The target is a VOC family protein from Streptosporangiales.

Target sequence: MTPHITGREKAAVPDPLGIQALSACISVGDLDACIAWYTQNLGFRLLKLVQFPELGARVAFLTGHSLRLELAEQAEAEPGPRRQDPPRHSVVRGVTQIAFYVTDAESILARARQHGLNVAMDLATVPELGLKAFFVRDPEENLIEFIELTDA

Starting binder sequence: GVELTMTIDDEKAVVKVNDQTFILTRDKLENDPSEFYRLLDAINKLLKENRGNPALYDKLGYQAIMIAKEIVFEFLD

The predicted pose of the binder on its target:
Amino acid sequence: MTPHITGREKAAVPDPLGIQALSACISVGDLDACIAWYTQNLGFRLLKLVQFPELGARVAFLTGHSLRLELAEQAEAEPGPRRQDPPRHSVVRGVTQIAFYVTDAESILARARQHGLNVAMDLATVPELGLKAFFVRDPEENLIEFIELTDA
Amino acid sequence: GVELTMTIDDEKAVVKVNDQTFILTRDKLENDPSEFYRLLDAINKLLKENRGNPALYDKLGYQAIMIAKEIVFEFLD
Repeated sequence: MTPHITGREKAAVPDPLGIQALSACISVGDLDACIAWYTQNLGFRLLKLVQFPELGARVAFLTGHSLRLELAEQAEAEPGPRRQDPPRHSVVRGVTQIAFYVTDAESILARARQHGLNVAMDLATVPELGLKAFFVRDPEENLIEFIELTDA
Repeated sequence: GVELTMTIDDEKAVVKVNDQTFILTRDKLENDPSEFYRLLDAINKLLKENRGNPALYDKLGYQAIMIAKEIVFEFLD
């Protein structure tokens, strides 16, 4: 255990896990529709689509917002259960949504409605918590949340 | 036996599929991806040859997707 460091300038705290990046994978039933949805509506960029015919698999690798996103279509895959709409989306355990912190939730919601996106929860304005939030569903019906932090 | 291995850094990926070796770089992925496609073909053939061994087939399937993932994100992101 090293001695404490004086208050002039702290030594960097070691990161014992050394985590370098986050990548998420979503199994999907319609890869082409999901690629279009994430690139057109959430600003992701398709890096590469690869195929493994013996696995019955196509996999798209996307990047955006300092995130890595993998969309995988597999011939044997079946639809999963639909997660309930907010606010009851957490009554079944597991990953419940992907949330993006944004600067103008109202503008994004207006754009989402103009493009016919599936709005799963309309804008909730919570001044007591300094936020606004709404949810949409992607083509696989996963919940995508947009959160704006406000000053009140 | 069966070998599907990779070493990768910011300059290149070296993938061995049994006795074949594939070398991938950013320049190749961006400008001439033919060796990348030959790698995918070789992996697909390896999977086909091992379909009769379910445990090995599943392991190779996981490795195949992981190899593609690491190469694409390292050199195209």

All structures and effects on binding described here were predicted by a model, and nothing was measured in the laboratory.

## Round 1

Y57W, V72I and D77V together were inferior to the starting design by the score. In helix 3, W57 kept the contact with target L55 but lost tyrosine's hydrogen bond to the target E54 backbone, while I72 kept valine's partners. The loop residue D77 had hydrogen-bonded to target T63 and formed a salt bridge with target R68, and valine could do neither. These polar losses may explain the result.

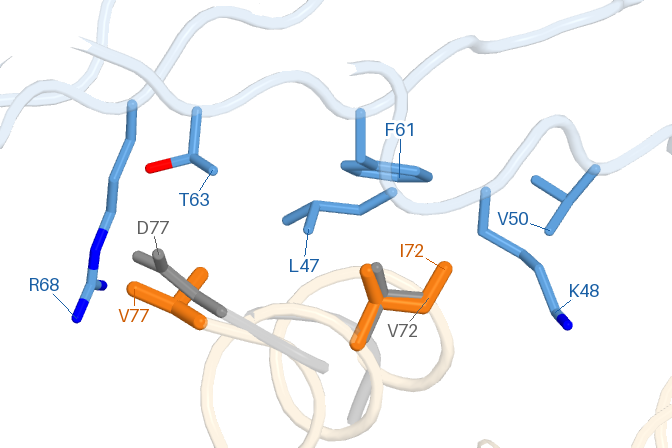
V72I and D77V near target L47, F61, T63 and R68, with old side chains gray, new ones orange and target residues blue. Dashes in these pictures mark polar contacts in a single prediction; some don't hold up in repeat predictions, and the text doesn't count them.

## Round 2

The score placed L40E, K48R, K69R and D77F below the parent, still the starting design. In helix 2, E40 reached the target Q51 backbone but left target F52, and R48 gained a salt bridge to target E54. R69 lost the hydrogen bond to target S23, and F77 traded polar bonds for packing. The gains apparently did not cover the losses.

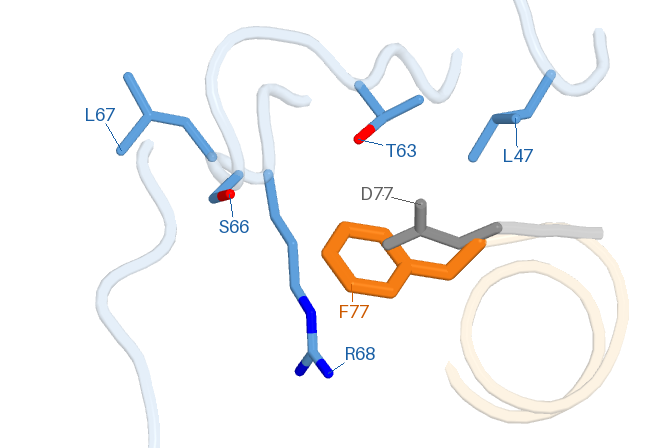
D77F beside target T63, L67 and R68.

## Round 3

With K48E, K69S, F73Y and L76M, the design was level with the parent, which was retained. Y73 added hydrogen bonds to the target backbone at L62 and L69. However, E48 put a negative charge near target E54, S69 replaced a salt bridge to target E70 with a hydrogen bond, and M76 lost target L47. Opposing effects may have cancelled.

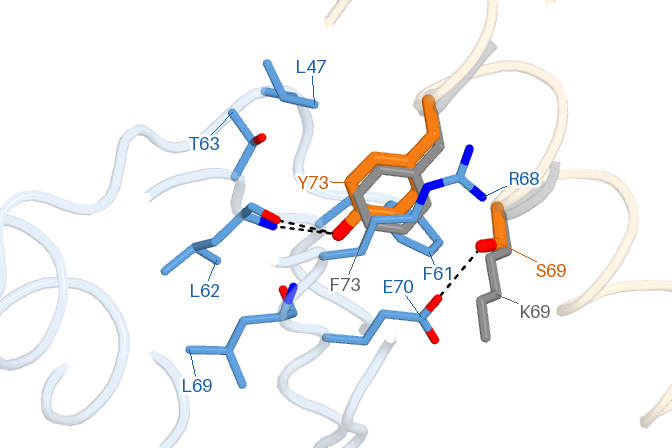
F73Y and K69S near target F61, L62, L69 and E70.

## Round 4

N44P alone was far inferior by the score. The asparagine, in helix 2, had rested against target P53 and E54 and hydrogen-bonded to the latter's backbone. With proline, the model could not place the binder reliably. Proline lacks the amide hydrogen needed within a helix, so it probably distorted this one.

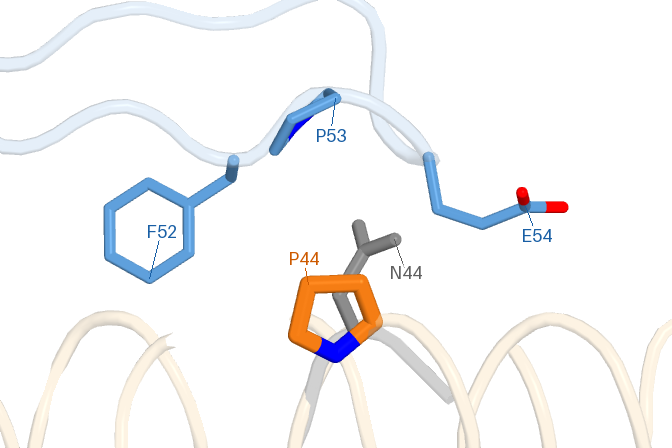
N44P beside target F52, P53 and E54.

## Round 5

R51N, Y57H, A68V and D77Q scored about the same as the parent and were not kept. N51 in the loop lost the salt bridge to target E54, and H57 only grazed target E54 and L55. Q77 preserved the hydrogen bond to target T63 but not the bridge to target R68. V68 reached target V50, perhaps offsetting these losses.

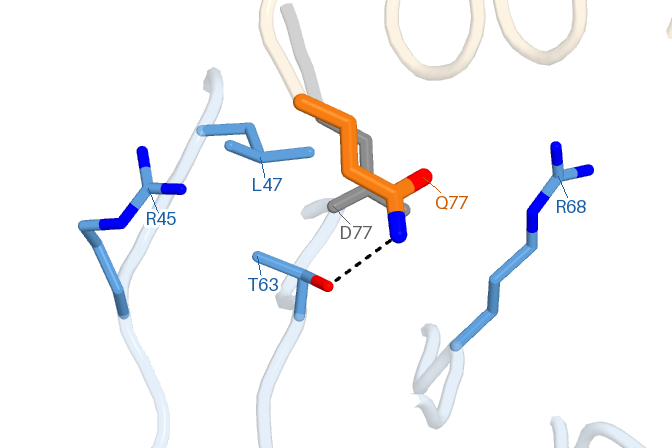
D77Q near target L47, T63 and R68.

## Round 6

F73Y on its own was superior by the score and became the parent. The helix 3 ring still lay against target L47, F61 and R68, and the tyrosine now hydrogen-bonded to the target backbone at L62 and L69. A hydroxyl can satisfy backbone groups beside a hydrophobic patch without sacrificing ring packing. That probably outweighed the loss of binder D77's salt bridge.

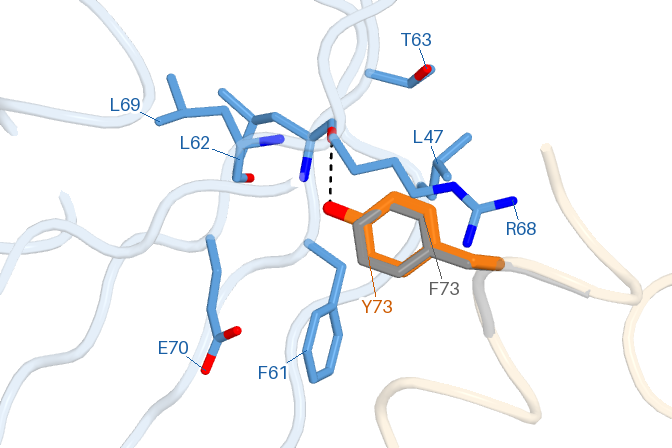
F73Y among target L47, F61, L62, R68 and L69.

## Round 7

N44K gave a design inferior to the new parent. Lysine still touched target E54 but lost the backbone hydrogen bond, and binder L40 and I43 lost contact with target F52. The longer side chain may have fitted poorly here, though the contacts do not single out a cause.

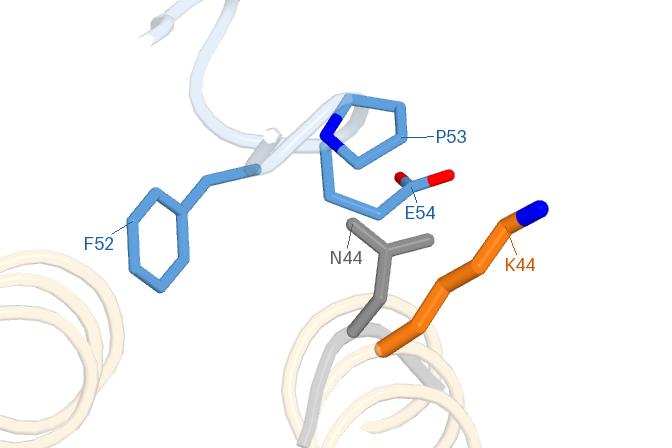
N44K near target F52, P53 and E54.

## Round 8

By the score, P33D was superior, and it was carried forward. The helix 2 proline had hardly reached target K48, whereas aspartate sat against it and formed a salt bridge. Binder Y37 lost its hydrogen bond to that lysine, so the charge pair seems to have been the better arrangement.

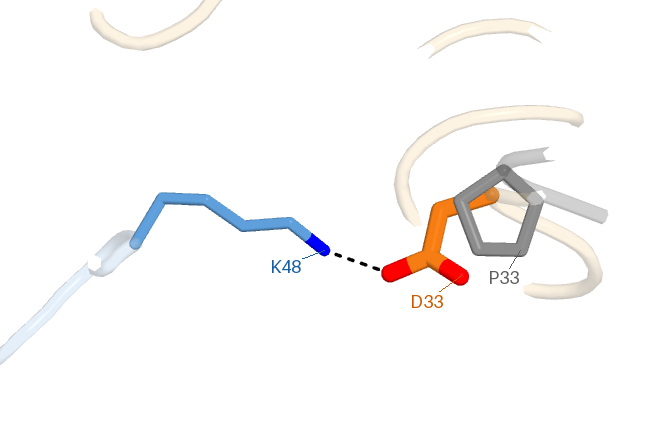
P33D beside target K48.

## Round 9

The combination of F36I, L40M, K69L and V72A proved far inferior. No dependable binding pose emerged, so there were no new contacts to compare. Binder F36, L40 and V72 had together covered target L47, K48, V50, F52 and F61, while K69 had bonded to target S23 and E70. Disturbing both helices at once may have removed too much support.

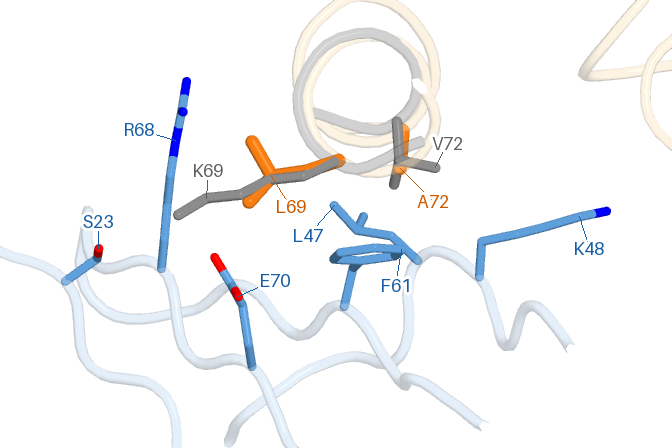
K69L and V72A near target S23, L47, F61 and E70.

## Round 10

Y37G, I43M, K69L and Y73I left the design inferior by the score. G37 no longer touched target K48, and M43 only brushed target F52. L69 still packed but could not make lysine's polar bonds. I73 lost both backbone hydrogen bonds and touched only target R68. Any of these losses could have contributed.

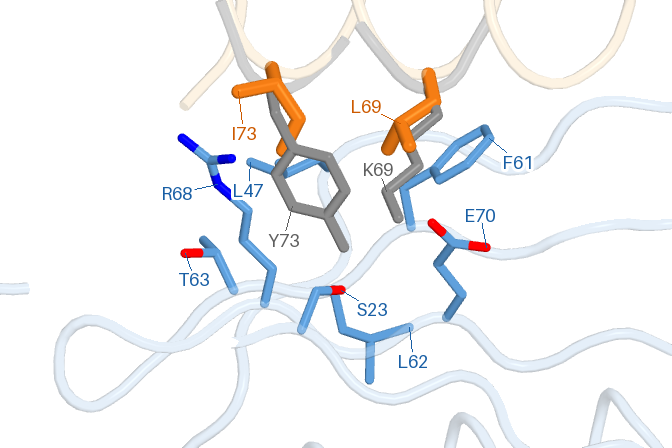
Y73I and K69L near target S23, F61, L62, R68 and E70.

## Round 11

Three helix 3 substitutions, Q63L, A68V and V72I, were superior as a set and entered the parent. Position 63 had no lasting target contact before or after. V68 added target V50 to alanine's partners, F52 and F61, while I72 stayed on target L47, K48 and F61. Slightly larger nonpolar side chains may have filled this surface better, although binder L40, I43 and A64 lost contact with target F52.

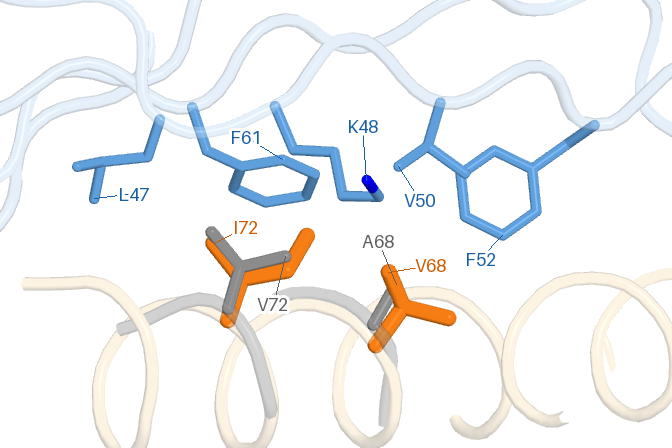
V72I and A68V against target L47, K48, V50, F52 and F61.

## Round 12

L76W was inferior to the parent by the score. Leucine, late in helix 3, had touched both target L47 and K48, but tryptophan reached only K48. Binder F36 and Y37 also lost their packing on that lysine, suggesting that the bulky ring disturbed the local fit.

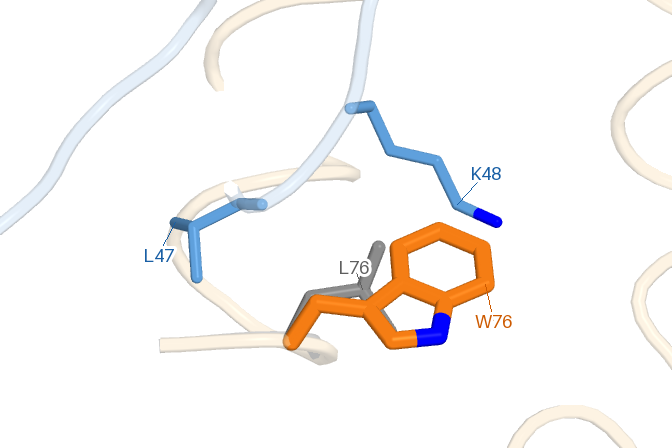
L76W beside target L47 and K48.

## Round 13

Y37E, N44G, Y57F and M66Q together scored as superior, and all four were kept. E37 left target K48, G44 scarcely met target E54, and position 66 remained without a steady contact. F57 stayed on target L55 but lacked the hydrogen bond to the target E54 backbone. The contacts do not explain the gain, but the design evidently could spare the hydrogen bonds from positions 44 and 57.

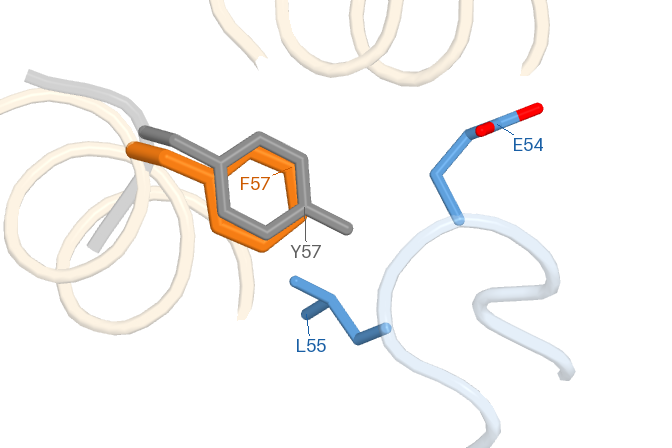
Y57F near target E54 and L55.

## Round 14

The design with L24F, L46V, E70I and Y73Q was far inferior. Binder positions 24, in a strand, and 46, in helix 2, had no regular target contact, and I70 lost only a marginal one. Q73 hydrogen-bonded to target E70 but gave up tyrosine's backbone bonds and its packing on target L47, F61 and L62. New salt bridges from binder E74 and D77 to target R68 apparently could not compensate, though changes within the binder may also have mattered.

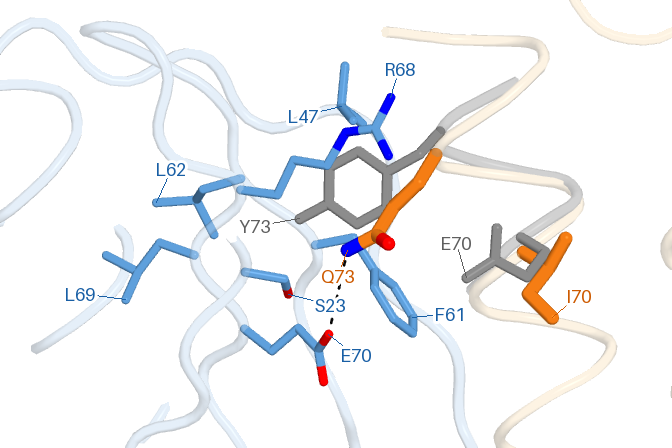
Y73Q and E70I near target L47, F61, L62, R68 and E70.

## Round 15

By the score, Y73M alone was inferior. Methionine still packed against target L47, F61 and R68, but lost the L62 contact and both backbone hydrogen bonds. As in round 6, hydrophobic contact seemed to supply only part of what this pocket favored.

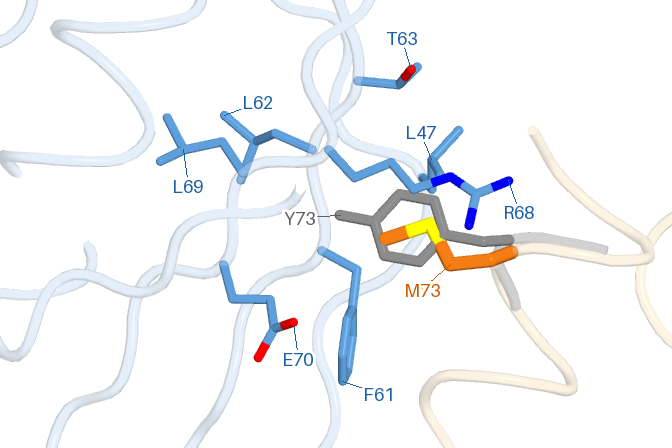
Y73M among target L47, F61, L62, R68 and L69.

## Round 16

I65M, E70H and L76Y, all in helix 3, fell far below the parent. M65 kept target F52 and L55, while H70 lost a glancing contact with target R68. Y76 lost target L47, as methionine and tryptophan had. These modest contact changes do not account for so large a drop.

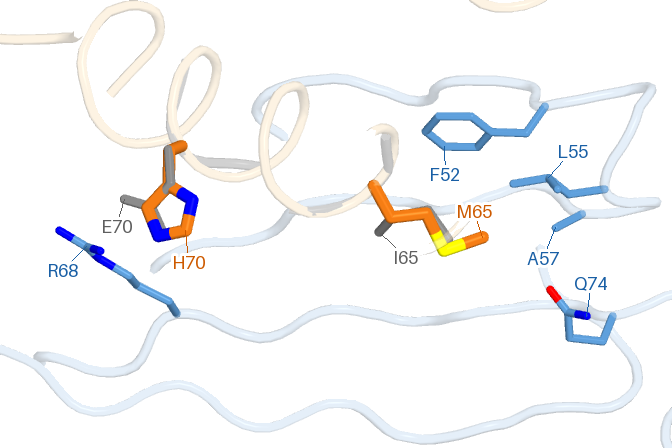
I65M and E70H near target F52, L55 and R68.

## Round 17

F36R, A64V and K69Y were together far inferior by the score. R36 replaced packing on target K48 and V50 with a positive charge near that lysine. Y69 kept the hydrogen bond to target S23 but lost the salt bridge to target E70. V64 gained packing on target F52, which probably could not offset the two unfavorable charge changes.

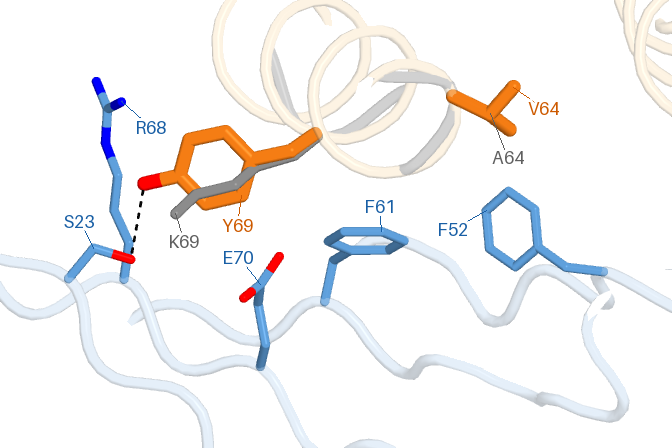
K69Y and A64V near target S23, F52, F61 and E70.

## What the target wants

The best design came from round 13 and was far superior to the start by the score, with a confidently predicted interface. It carried P33D, Y37E, N44G, Y57F, Q63L, M66Q, A68V, V72I and F73Y.

Final binder sequence: GVELTMTIDDEKAVVKVNDQTFILTRDKLENDDSEFERLLDAIGKLLKENRGNPALFDKLGYLAIQIVKEIIYEFLD

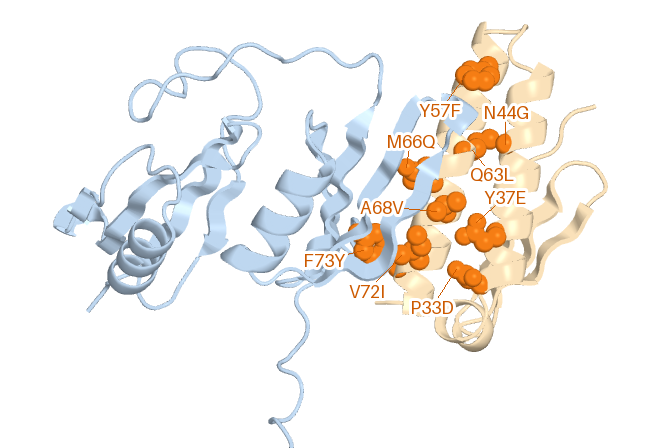
The final complex, with the target pale blue, the binder pale orange and side chains that differ from the start as orange spheres.

The predictions favor two helices covering the target's L47, V50, F52, L55 and F61 with nonpolar side chains. On the binder, these were F36, L40, L47, F57, I65, V68, I72 and L76. The best-supported individual choices were tyrosine at 73, which combined ring packing with backbone hydrogen bonds, and aspartate at 33, facing target K48. Around this core, the model retained binder R51 against target E54, K69 against target S23 and E70, and D77 against target T63, though none was tested alone.

The predictions argue against proline or lysine at binder position 44, tryptophan at 76, and giving up tyrosine at 73. Evidence from combined substitutions also cautions, less firmly, against arginine at 36 and nonpolar replacements at 69 or 77.